User: The residue that catches my eye here is a glutamate: an acid on a strand, at a site rich in aromatic and other nonpolar side chains. The target is a transcription activator effector binding protein from Bacillales, and the binder is a small three-helix protein.
Target: MDFNIIERESFQVVGIKREFLCGAGDAGIPGVPEYWLESSKNGTFDQLFPLHNGEIPGLLGVTDNFNPVKNVVDYWIAVEHNGDVPSGLASIVFPASKWVVFEVRGPIPSAMINAWQQIYSGWFKVNGFEPAAKIAPIEAYFDPDLDSPNSLNQIWVAIK
Starting design: SLKNLKNFRNWIRLMNLMPLREVPITIRDAAEEGDDDEIEDLFDEILALIGEVVDIIESGDDDDDEIDDLMEEIQDLYEEMVEKYRELLEDDD

Predicted complex (target, then binder):
Amino acid sequence: MDFNIIERESFQVVGIKREFLCGAGDAGIPGVPEYWLESSKNGTFDQLFPLHNGEIPGLLGVTDNFNPVKNVVDYWIAVEHNGDVPSGLASIVFPASKWVVFEVRGPIPSAMINAWQQIYSGWFKVNGFEPAAKIAPIEAYFDPDLDSPNSLNQIWVAIK
Amino acid sequence: SLKNLKNFRNWIRLMNLMPLREVPITIRDAAEEGDDDEIEDLFDEILALIGEVVDIIESGDDDDDEIDDLMEEIQDLYEEMVEKYRELLEDDD
């Protein structure tokens, strides 16, 4: 899987978030696909696209704030936006860090799942990197043709 | 864009599996520090079952019952992994 190492100063993402139960009834985080679908139809994308001004392309999926007692996470739909946070939106500030940027080619969601399986199956150990577990990974969706075998998107994982 | 209801249903199943990426990294980081092979074994089994779900969907097989059974098994293993993670947090000094 193609990758690049990038060192970044601190940056901000701005968007919406919602709390989800992890694994309630089905494996994973039920409701996230519906959240993307709602957001694509209710004007959220039209609000977020013009705010983009950073290096991470497209719309960003971020899972943050895992609570193991309640088994909940926050899921974000966001863009990189460095500047003032518009009223009604929330933000995450990412610290200065090194990042592995994975190039994910293929139809969504299968290509993203296959990419994560490679990453979780020892990719960091084999390549001599250590994930920064306190920094949330970022999925960047910037190819409008999600069903294409040539769709190109990214996974960003912070490393120590 | 979604092309038909079958593709959309399978897309939902796969996307429900995707957002757990932060949870597995956090749990595995704690297991490596605690030398907990049991959590790592559970996670490896979850990954294998996710691979089976992906293979069925990509093959074009319409075996919804098999996919649902695999999703339930993934859920059971996930709950066990999170419970063991909670035990690690309780043992922390």
That glutamate is Glu139. What does the binder do with it?

Advisor: In the starting model, the binder's Arg21, on helix 1, forms a salt bridge with it. Helix 1 runs across most of the site, while helices 2 and 3 add contacts on either side. Everything here, structures and outcomes alike, is computed; no assay stands behind it.

User: Start with R28K on helix 1. For predicted binding to the target, is this variant an upgrade or a downgrade?

Advisor: Neither; it's predicted to be a sideways move, so the starting design remains the current lead. Arg28's side chain hydrogen-bonds to the backbone of the target's Tyr120. The model doesn't place Lys28 reliably, so its contacts can't be read. Lysine keeps the positive charge, which may be why little changes.

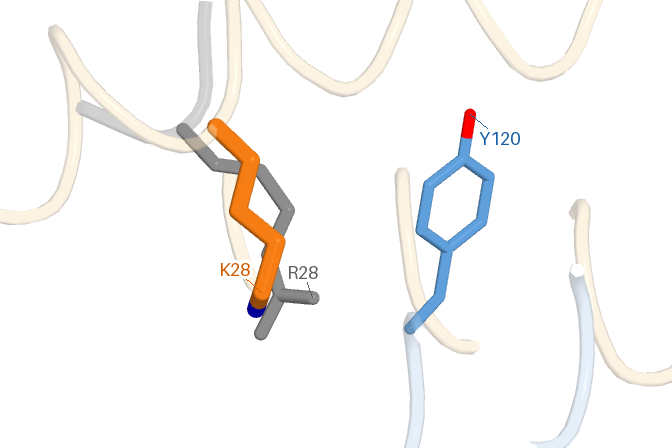
R28K beside the target's Tyr120, with the old side chain in gray, the new one in orange and the target in blue. Only one of the repeated predictions is pictured each time, with dashes for its possible hydrogen bonds; the text goes by what most predictions agree on, which may be fewer bonds.

User: Next, P19D/L20V/E22R on helix 1 with L89V on helix 3. Would you keep this variant or drop it?

Advisor: Either way; predicted binding doesn't shift, and the current lead stays. Pro19 touches the target's Ile29, whereas Asp19 touches Val32. Val20 gains contact with Gly23 and Ala24, but Val89 loses Leu89's hold on Pro68. Glu22 sits uncomfortably near the target's Asp64; Arg22 instead forms a salt bridge with Glu139, just as Arg21 gives its own up. The charge pairing seems only to change hands, which may explain the even result.

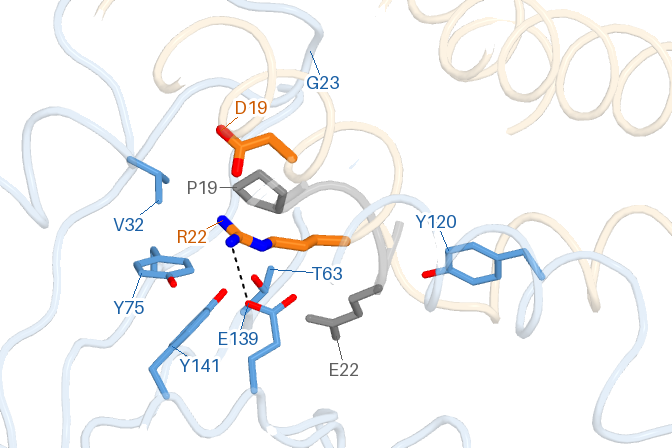
E22R and P19D near the target's Val32, Thr63, Tyr75 and Glu139, with the old binder laid onto the new pose.

User: Then R21Q/I25F, both on helix 1. Does it reduce the binder's predicted affinity for the target?

Advisor: No, affinity is predicted to increase, and this becomes the current lead. Arg21's salt bridge with Glu139 and hydrogen bond to Thr63 disappear. Gln21 hydrogen-bonds to the target's Gln117 and touches Ile113 and Trp116, while its backbone keeps a hydrogen bond to Tyr120. Ile25 touches Tyr120 and Ala133; Phe25 also reaches Pro131 and Val157. The larger aromatic side chain probably suits that nonpolar patch, but the mutations came together, so the credit is shared.

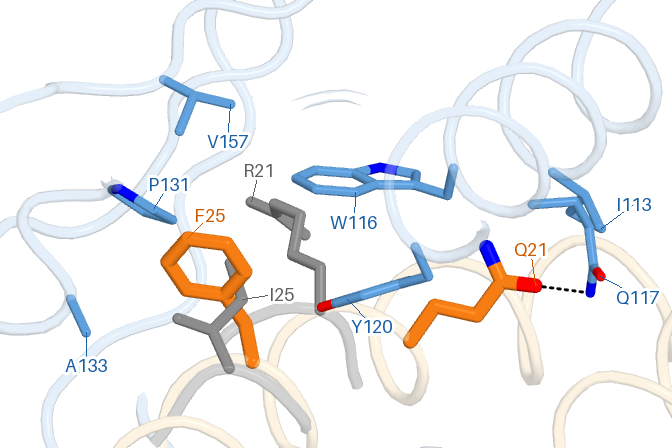
R21Q and I25F among the target's Ile113, Trp116, Gln117, Tyr120, Pro131, Ala133 and Val157.

User: What about D29H, near the end of helix 1? Which direction does the predicted affinity move?

Advisor: Nowhere; it's expected to stay put, and so does the current lead. Asp29 touches the target's Ala133, and His29 does the same. Alanine offers neither side chain a charge to pair with, which may be why the swap matters little.

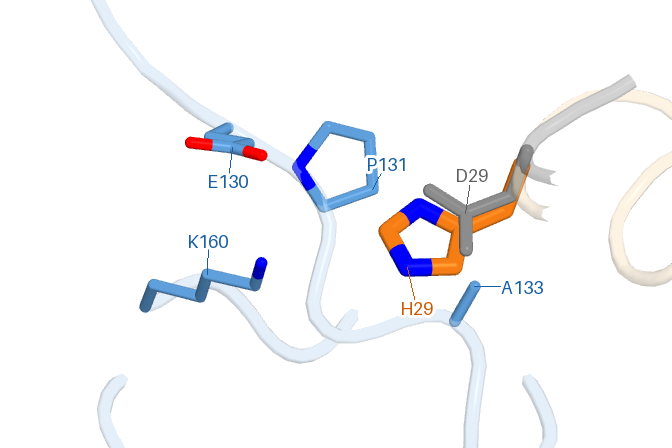
D29H beside the target's Ala133, with Glu130, Pro131 and Lys160 nearby.

User: Judge the I50L variant, on helix 2: does predicted binding to the target drop?

Advisor: Yes, it's predicted to drop, so the current lead stays. Ile50 only grazes the target's Ile113 and Gln117, while Leu50 sits firmly against Ile113. Elsewhere, though, Asn16 loses a backbone hydrogen bond with Ile29, and Leu17 loses Ala27. Those losses may outweigh the local gain, but the contacts don't settle it.

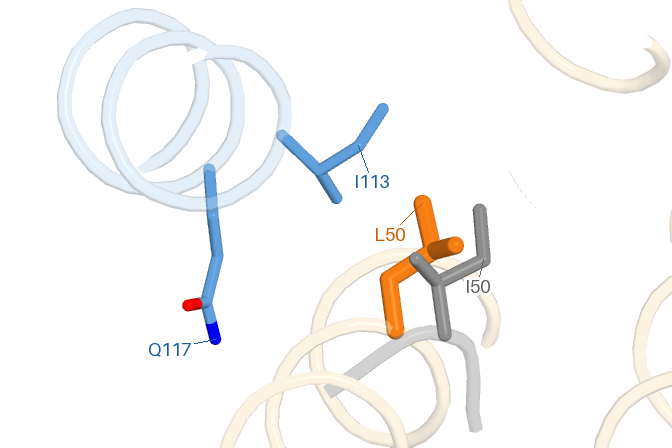
I50L facing the target's Ile113 and Gln117.

User: Back on helix 1, does E22L make this binder stickier to the target in the predictions?

Advisor: No, about equally sticky by prediction; the current lead stays. Glu22 hydrogen-bonds to the target's Thr63 but lies near Glu139, a like charge. Leu22 still touches Thr63 and Trp116 and adds Pro137 and Glu139. Meanwhile, Trp11 and Ile12 lose contact with Pro33. Relief from repulsion may be balanced by the lost hydrogen bond.

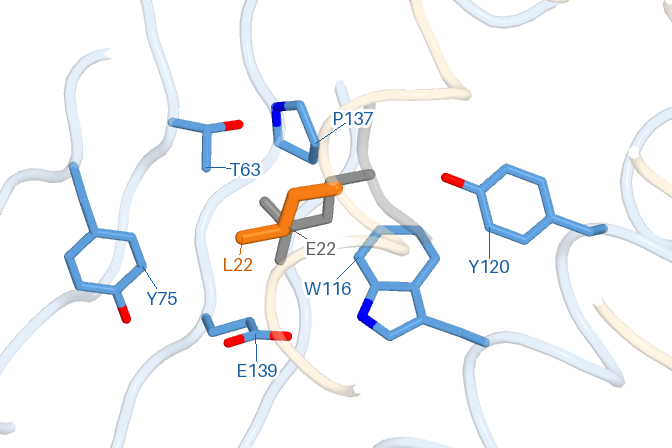
E22L near the target's Thr63, Trp116, Pro137 and Glu139.

User: Now a broader set: L17F/L20M on helix 1, E58K on helix 2 and Q75A on helix 3. Is that predicted to be an upgrade or a downgrade?

Advisor: A downgrade, and a large one by prediction; the current lead stays. In that lead, Leu17 touches the target's Ala27, Leu20 touches Gly28, and Glu58 lies near Ser110 and Asn114. Gln75's side chain hydrogen-bonds to the backbone of Gly23. The model finds no trustworthy placement for the new side chains. Alanine can't replace Gln75's hydrogen bond, which may contribute, but nothing here isolates a culprit.

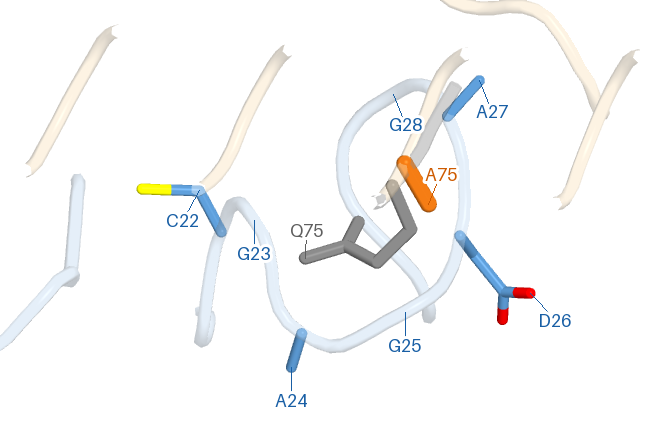
Q75A by the target's loop from Cys22 to Gly28.

User: Position 29 again, this time D29N. Would you keep the variant or drop it?

Advisor: Either way; predicted binding doesn't shift, and the current lead stays. Asn29 touches the target's Ala133, as Asp29 does. Removing the charge changes little, perhaps because that contact doesn't depend on charge.

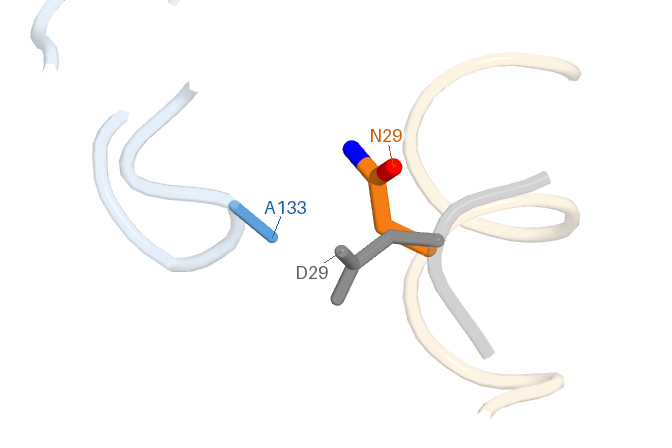
D29N beside the target's Ala133.

User: And P19V, on helix 1? Does it reduce the predicted affinity for the target?

Advisor: No, affinity is predicted to increase, and this variant becomes the current lead. Pro19 touches the target's Ile29, Val32 and Tyr75; Val19 keeps the last pair. Nearby, Trp11 gains Leu37, and Val23 gains Cys22 and Val73, while Asn16 loses its backbone hydrogen bond with Ile29. Both side chains are nonpolar, so the contacts at 19 don't explain the gain; the new ones nearby may help.

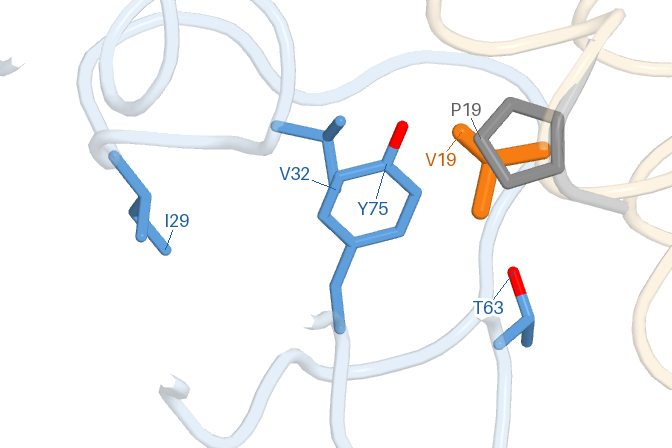
P19V near the target's Ile29, Val32, Thr63 and Tyr75.

User: Next comes L20M on helix 1, F43A on helix 2 and V82T/Y85K on helix 3. Which direction does predicted affinity move?

Advisor: Sharply downward by prediction, so the current lead stays. Met20 still touches the target's Gly23, as Leu20 does. Phe43 loses Tyr120 when it becomes alanine. Val82 and Tyr85 both rest on Phe66 and Pro68; Thr82 turns up against Asn71 instead, and Lys85 merely grazes Pro68. Losing nonpolar and aromatic surface probably hurts, though the blame can't be divided.

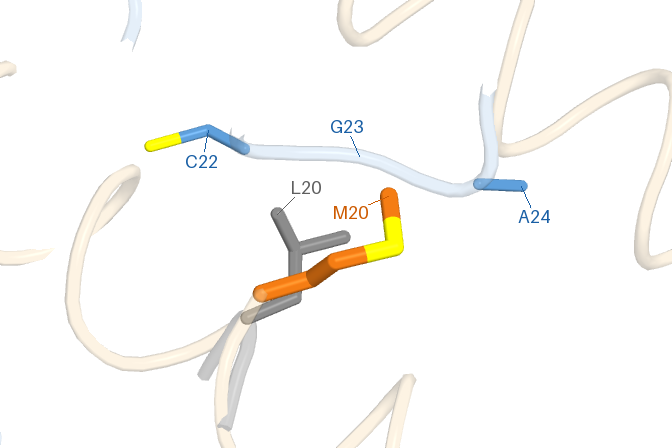
L20M beside the target's Cys22, Gly23 and Ala24.

User: Judge Q21M/F25Y, on helix 1: does predicted binding drop?

Advisor: No, it's predicted to hold steady, and the current lead stays. Gln21's side chain hydrogen-bonds to the target's Gln117 and the backbone of Ile113. Met21 swaps those bonds for contacts with Ile113, Trp116, Gln117 and Tyr120, and its backbone still bonds to Tyr120. Tyr25 keeps most of Phe25's surroundings but loses Trp116. Polar and nonpolar contacts may simply trade evenly here.

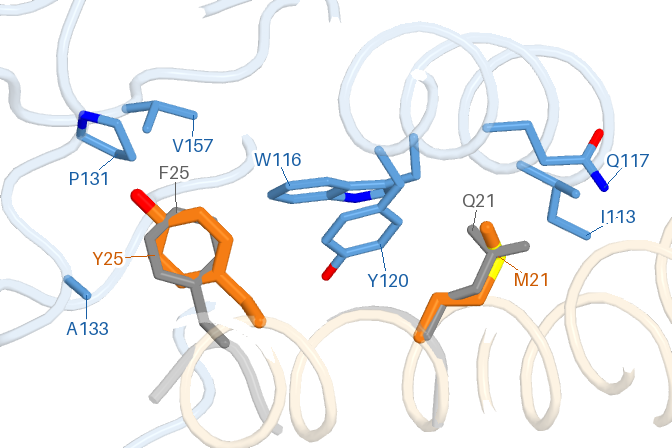
F25Y and Q21M among the target's Ile113, Trp116, Gln117, Tyr120, Pro131, Ala133 and Val157.

User: Does L47V, on helix 2, make the binder stickier in the predictions?

Advisor: Yes, stickier by prediction, and it becomes the current lead. The backbone at 47 keeps its hydrogen bond to the target's Gln117. Leu47's side chain touches Tyr120, while Val47's touches Gln117. Elsewhere, Met15 gains Trp36, Asn16 gains Ala24 and Tyr78 gains Gly23, though Val23 loses Cys22 and Val73. The smaller side chain may let its neighbors settle better.

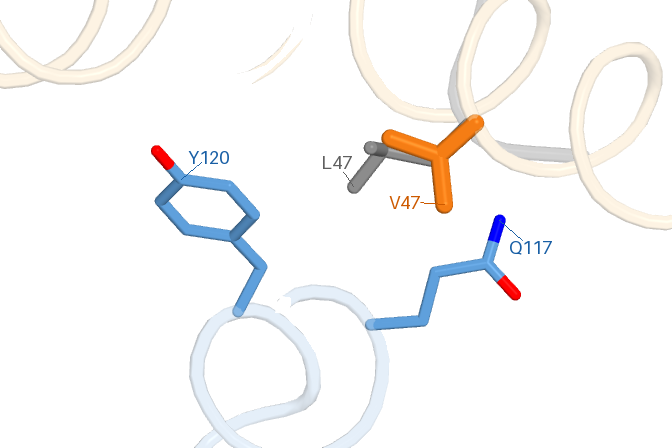
L47V near the target's Gln117 and Tyr120.

User: Consider N16F on helix 1 with M71S on helix 3. Upgrade or downgrade?

Advisor: A downgrade, predicted to be large; the current lead stays. Asn16 touches the target's Ala24, Gly25 and Pro33, and Met71 touches Ala24. Neither replacement keeps a steady contact. The whole binder shifts, costing Phe8 its contact with Leu37 and Met15 its contact with Trp36. Phenylalanine may be too bulky at 16, but M71S came with it, so the cause stays open.

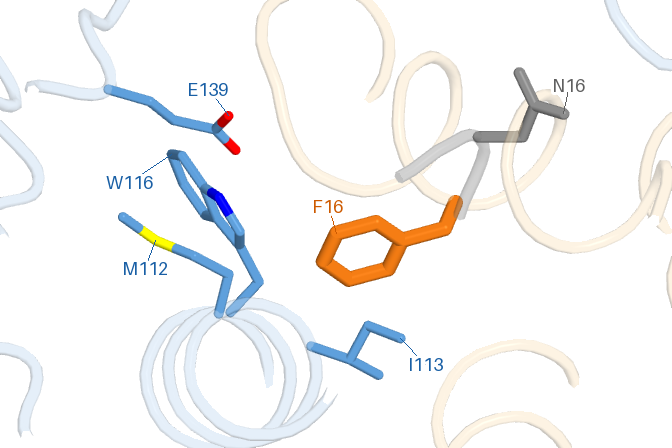
N16F near the target's Met112, Ile113, Trp116 and Glu139, with the old binder laid onto the new pose.

User: Would you keep R86L, on helix 3, or drop it?

Advisor: Drop it; binding is predicted to suffer badly, and the current lead stays. Arg86 touches the target's Pro68 and its side chain hydrogen-bonds to that residue's backbone. Leu86 touches Pro68 and Val69 but can't make the hydrogen bond, a likely part of the cost. Asn16 and Leu17 also lose Ala24.

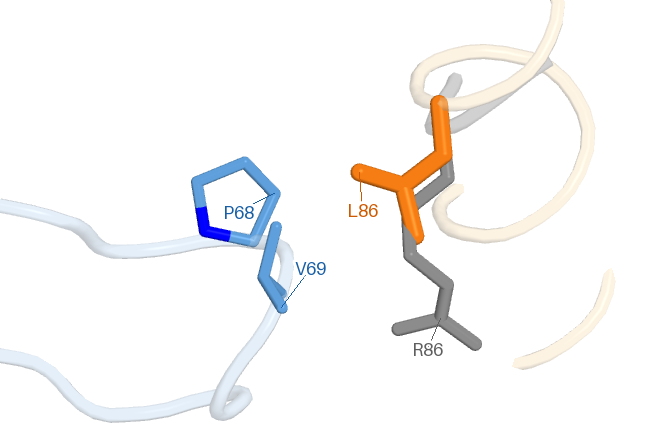
R86L beside the target's Pro68 and Val69.

User: Now F8W/I12K/M18L on helix 1 with V82L on helix 3. Does this reduce predicted affinity?

Advisor: No, affinity is predicted to increase, and this becomes the current lead. Phe8 touches the target's Leu37; Trp8 adds Pro33 and Glu34. Lys12 keeps Ile12's contact with Pro33 and gains a salt bridge with Glu34. Leu18 keeps Met112 and Ile113 and adds Glu139. Leu82 sits firmly on Pro68 and Asn71, which Val82 only grazes. Opposite charges at 12 and larger side chains at 8 and 82 plausibly help, but no single mutation can claim the gain.

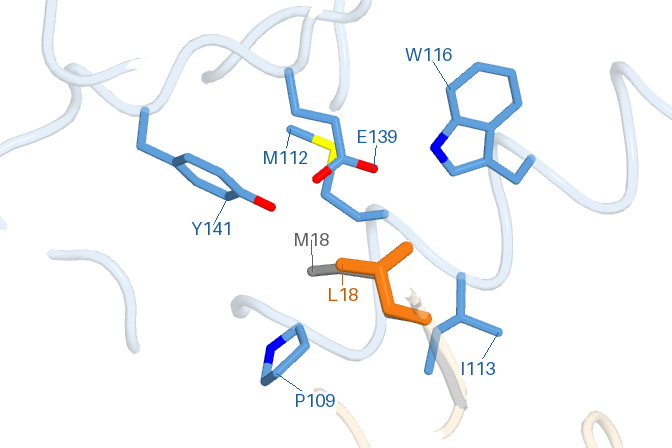
M18L near the target's Pro109, Met112, Ile113, Trp116 and Glu139.

User: Try M71K, on helix 3. Which direction does predicted affinity move?

Advisor: Downward by prediction, so the current lead stays. Both Met71 and Lys71 only graze the target's Ala24, so the local contacts don't explain the loss. However, the binder shifts: Trp8 loses Pro33 and Leu37, and Trp11 loses Pro33. Those lost nonpolar contacts may matter more than new ones to Phe49 and Pro144.

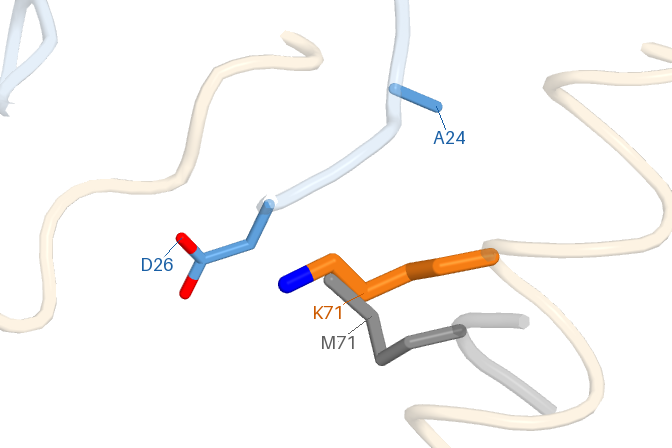
M71K near the target's Ala24 and Asp26.

User: Judge Y78E, also on helix 3: does predicted binding drop?

Advisor: Yes, it's predicted to drop a long way, and the current lead stays. Tyr78 touches the target's Cys22, Gly23 and Asn71, and hydrogen-bonds to Asn71. Glu78's side chain hydrogen-bonds to the backbones of Gly23 and Gly28 instead, while Leu17 and Leu20 lose Ala24. The new hydrogen bonds probably don't make up for the lost aromatic ring.

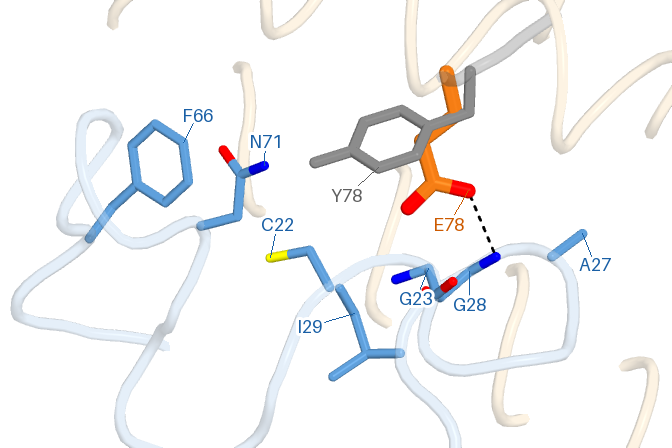
Y78E by the target's Cys22, Gly23, Gly28 and Asn71.

User: And R28A on helix 1 together with M71K? Is that variant stickier?

Advisor: No, far less sticky by prediction; the current lead stays. Arg28 only grazes the target's Tyr120, and Ala28 has no steady contact. Lys71 now forms a salt bridge with Asp26 and touches Ala27, yet the result is still poor. Losing the positive charge at 28 may add to the harm already predicted for M71K alone, but the contacts don't explain the size of the fall.

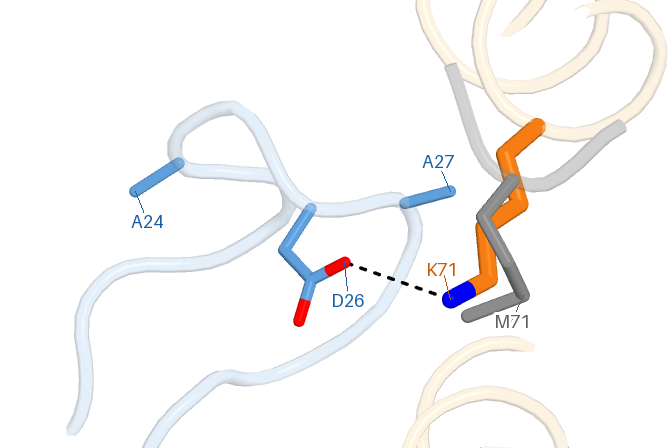
M71K near the target's Ala24, Asp26 and Ala27, in the variant that also carries R28A.

User: So which design comes out on top, and what does this target want from a binder?

Advisor: The best is the F8W/I12K/M18L/V82L variant, which also carries R21Q, I25F, P19V and L47V. It's predicted to bind far better than the starting design.
Final design: SLKNLKNWRNWKRLMNLLVLQEVPFTIRDAAEEGDDDEIEDLFDEIVALIGEVVDIIESGDDDDDEIDDLMEEIQDLYEEMLEKYRELLEDDD

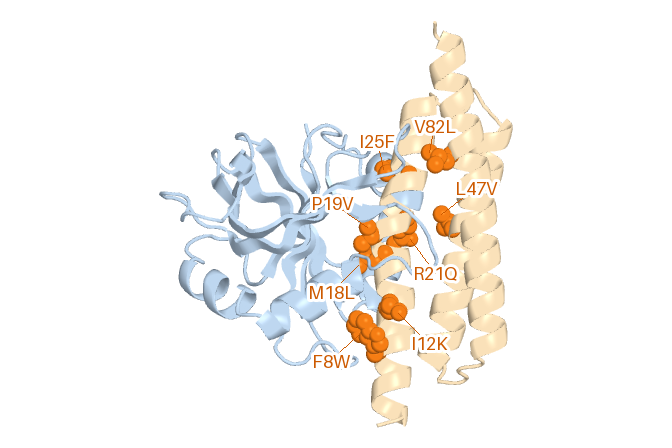
The whole final complex, with the target in pale blue, the binder in pale orange and the side chains that differ from the start as orange spheres.

The predictions favor a mostly nonpolar helix 1. Large aromatic side chains at 8 and 11 suit the target's Pro33 and its neighbors, and lysine at 12 can pair with Glu34. Valine at 19 and leucine at 18 fit the middle of the helix, and an aromatic ring at 25 suits the patch around Tyr120. Glu139 doesn't demand a salt bridge: glutamine or methionine serves at 21. On helix 2, valine is favored at 47, and isoleucine over leucine at 50.

On helix 3, the clearest needs are tyrosine at 78 and arginine at 86. Leucine at 82 and tyrosine at 85 look sensible against Pro68, though their mutations were only tested in groups. Avoid lysine at 71, and be wary of bulk at 16 or of removing Gln75's side chain, where the evidence is also shared. Position 29 is tolerant, as is 28 when the positive charge stays.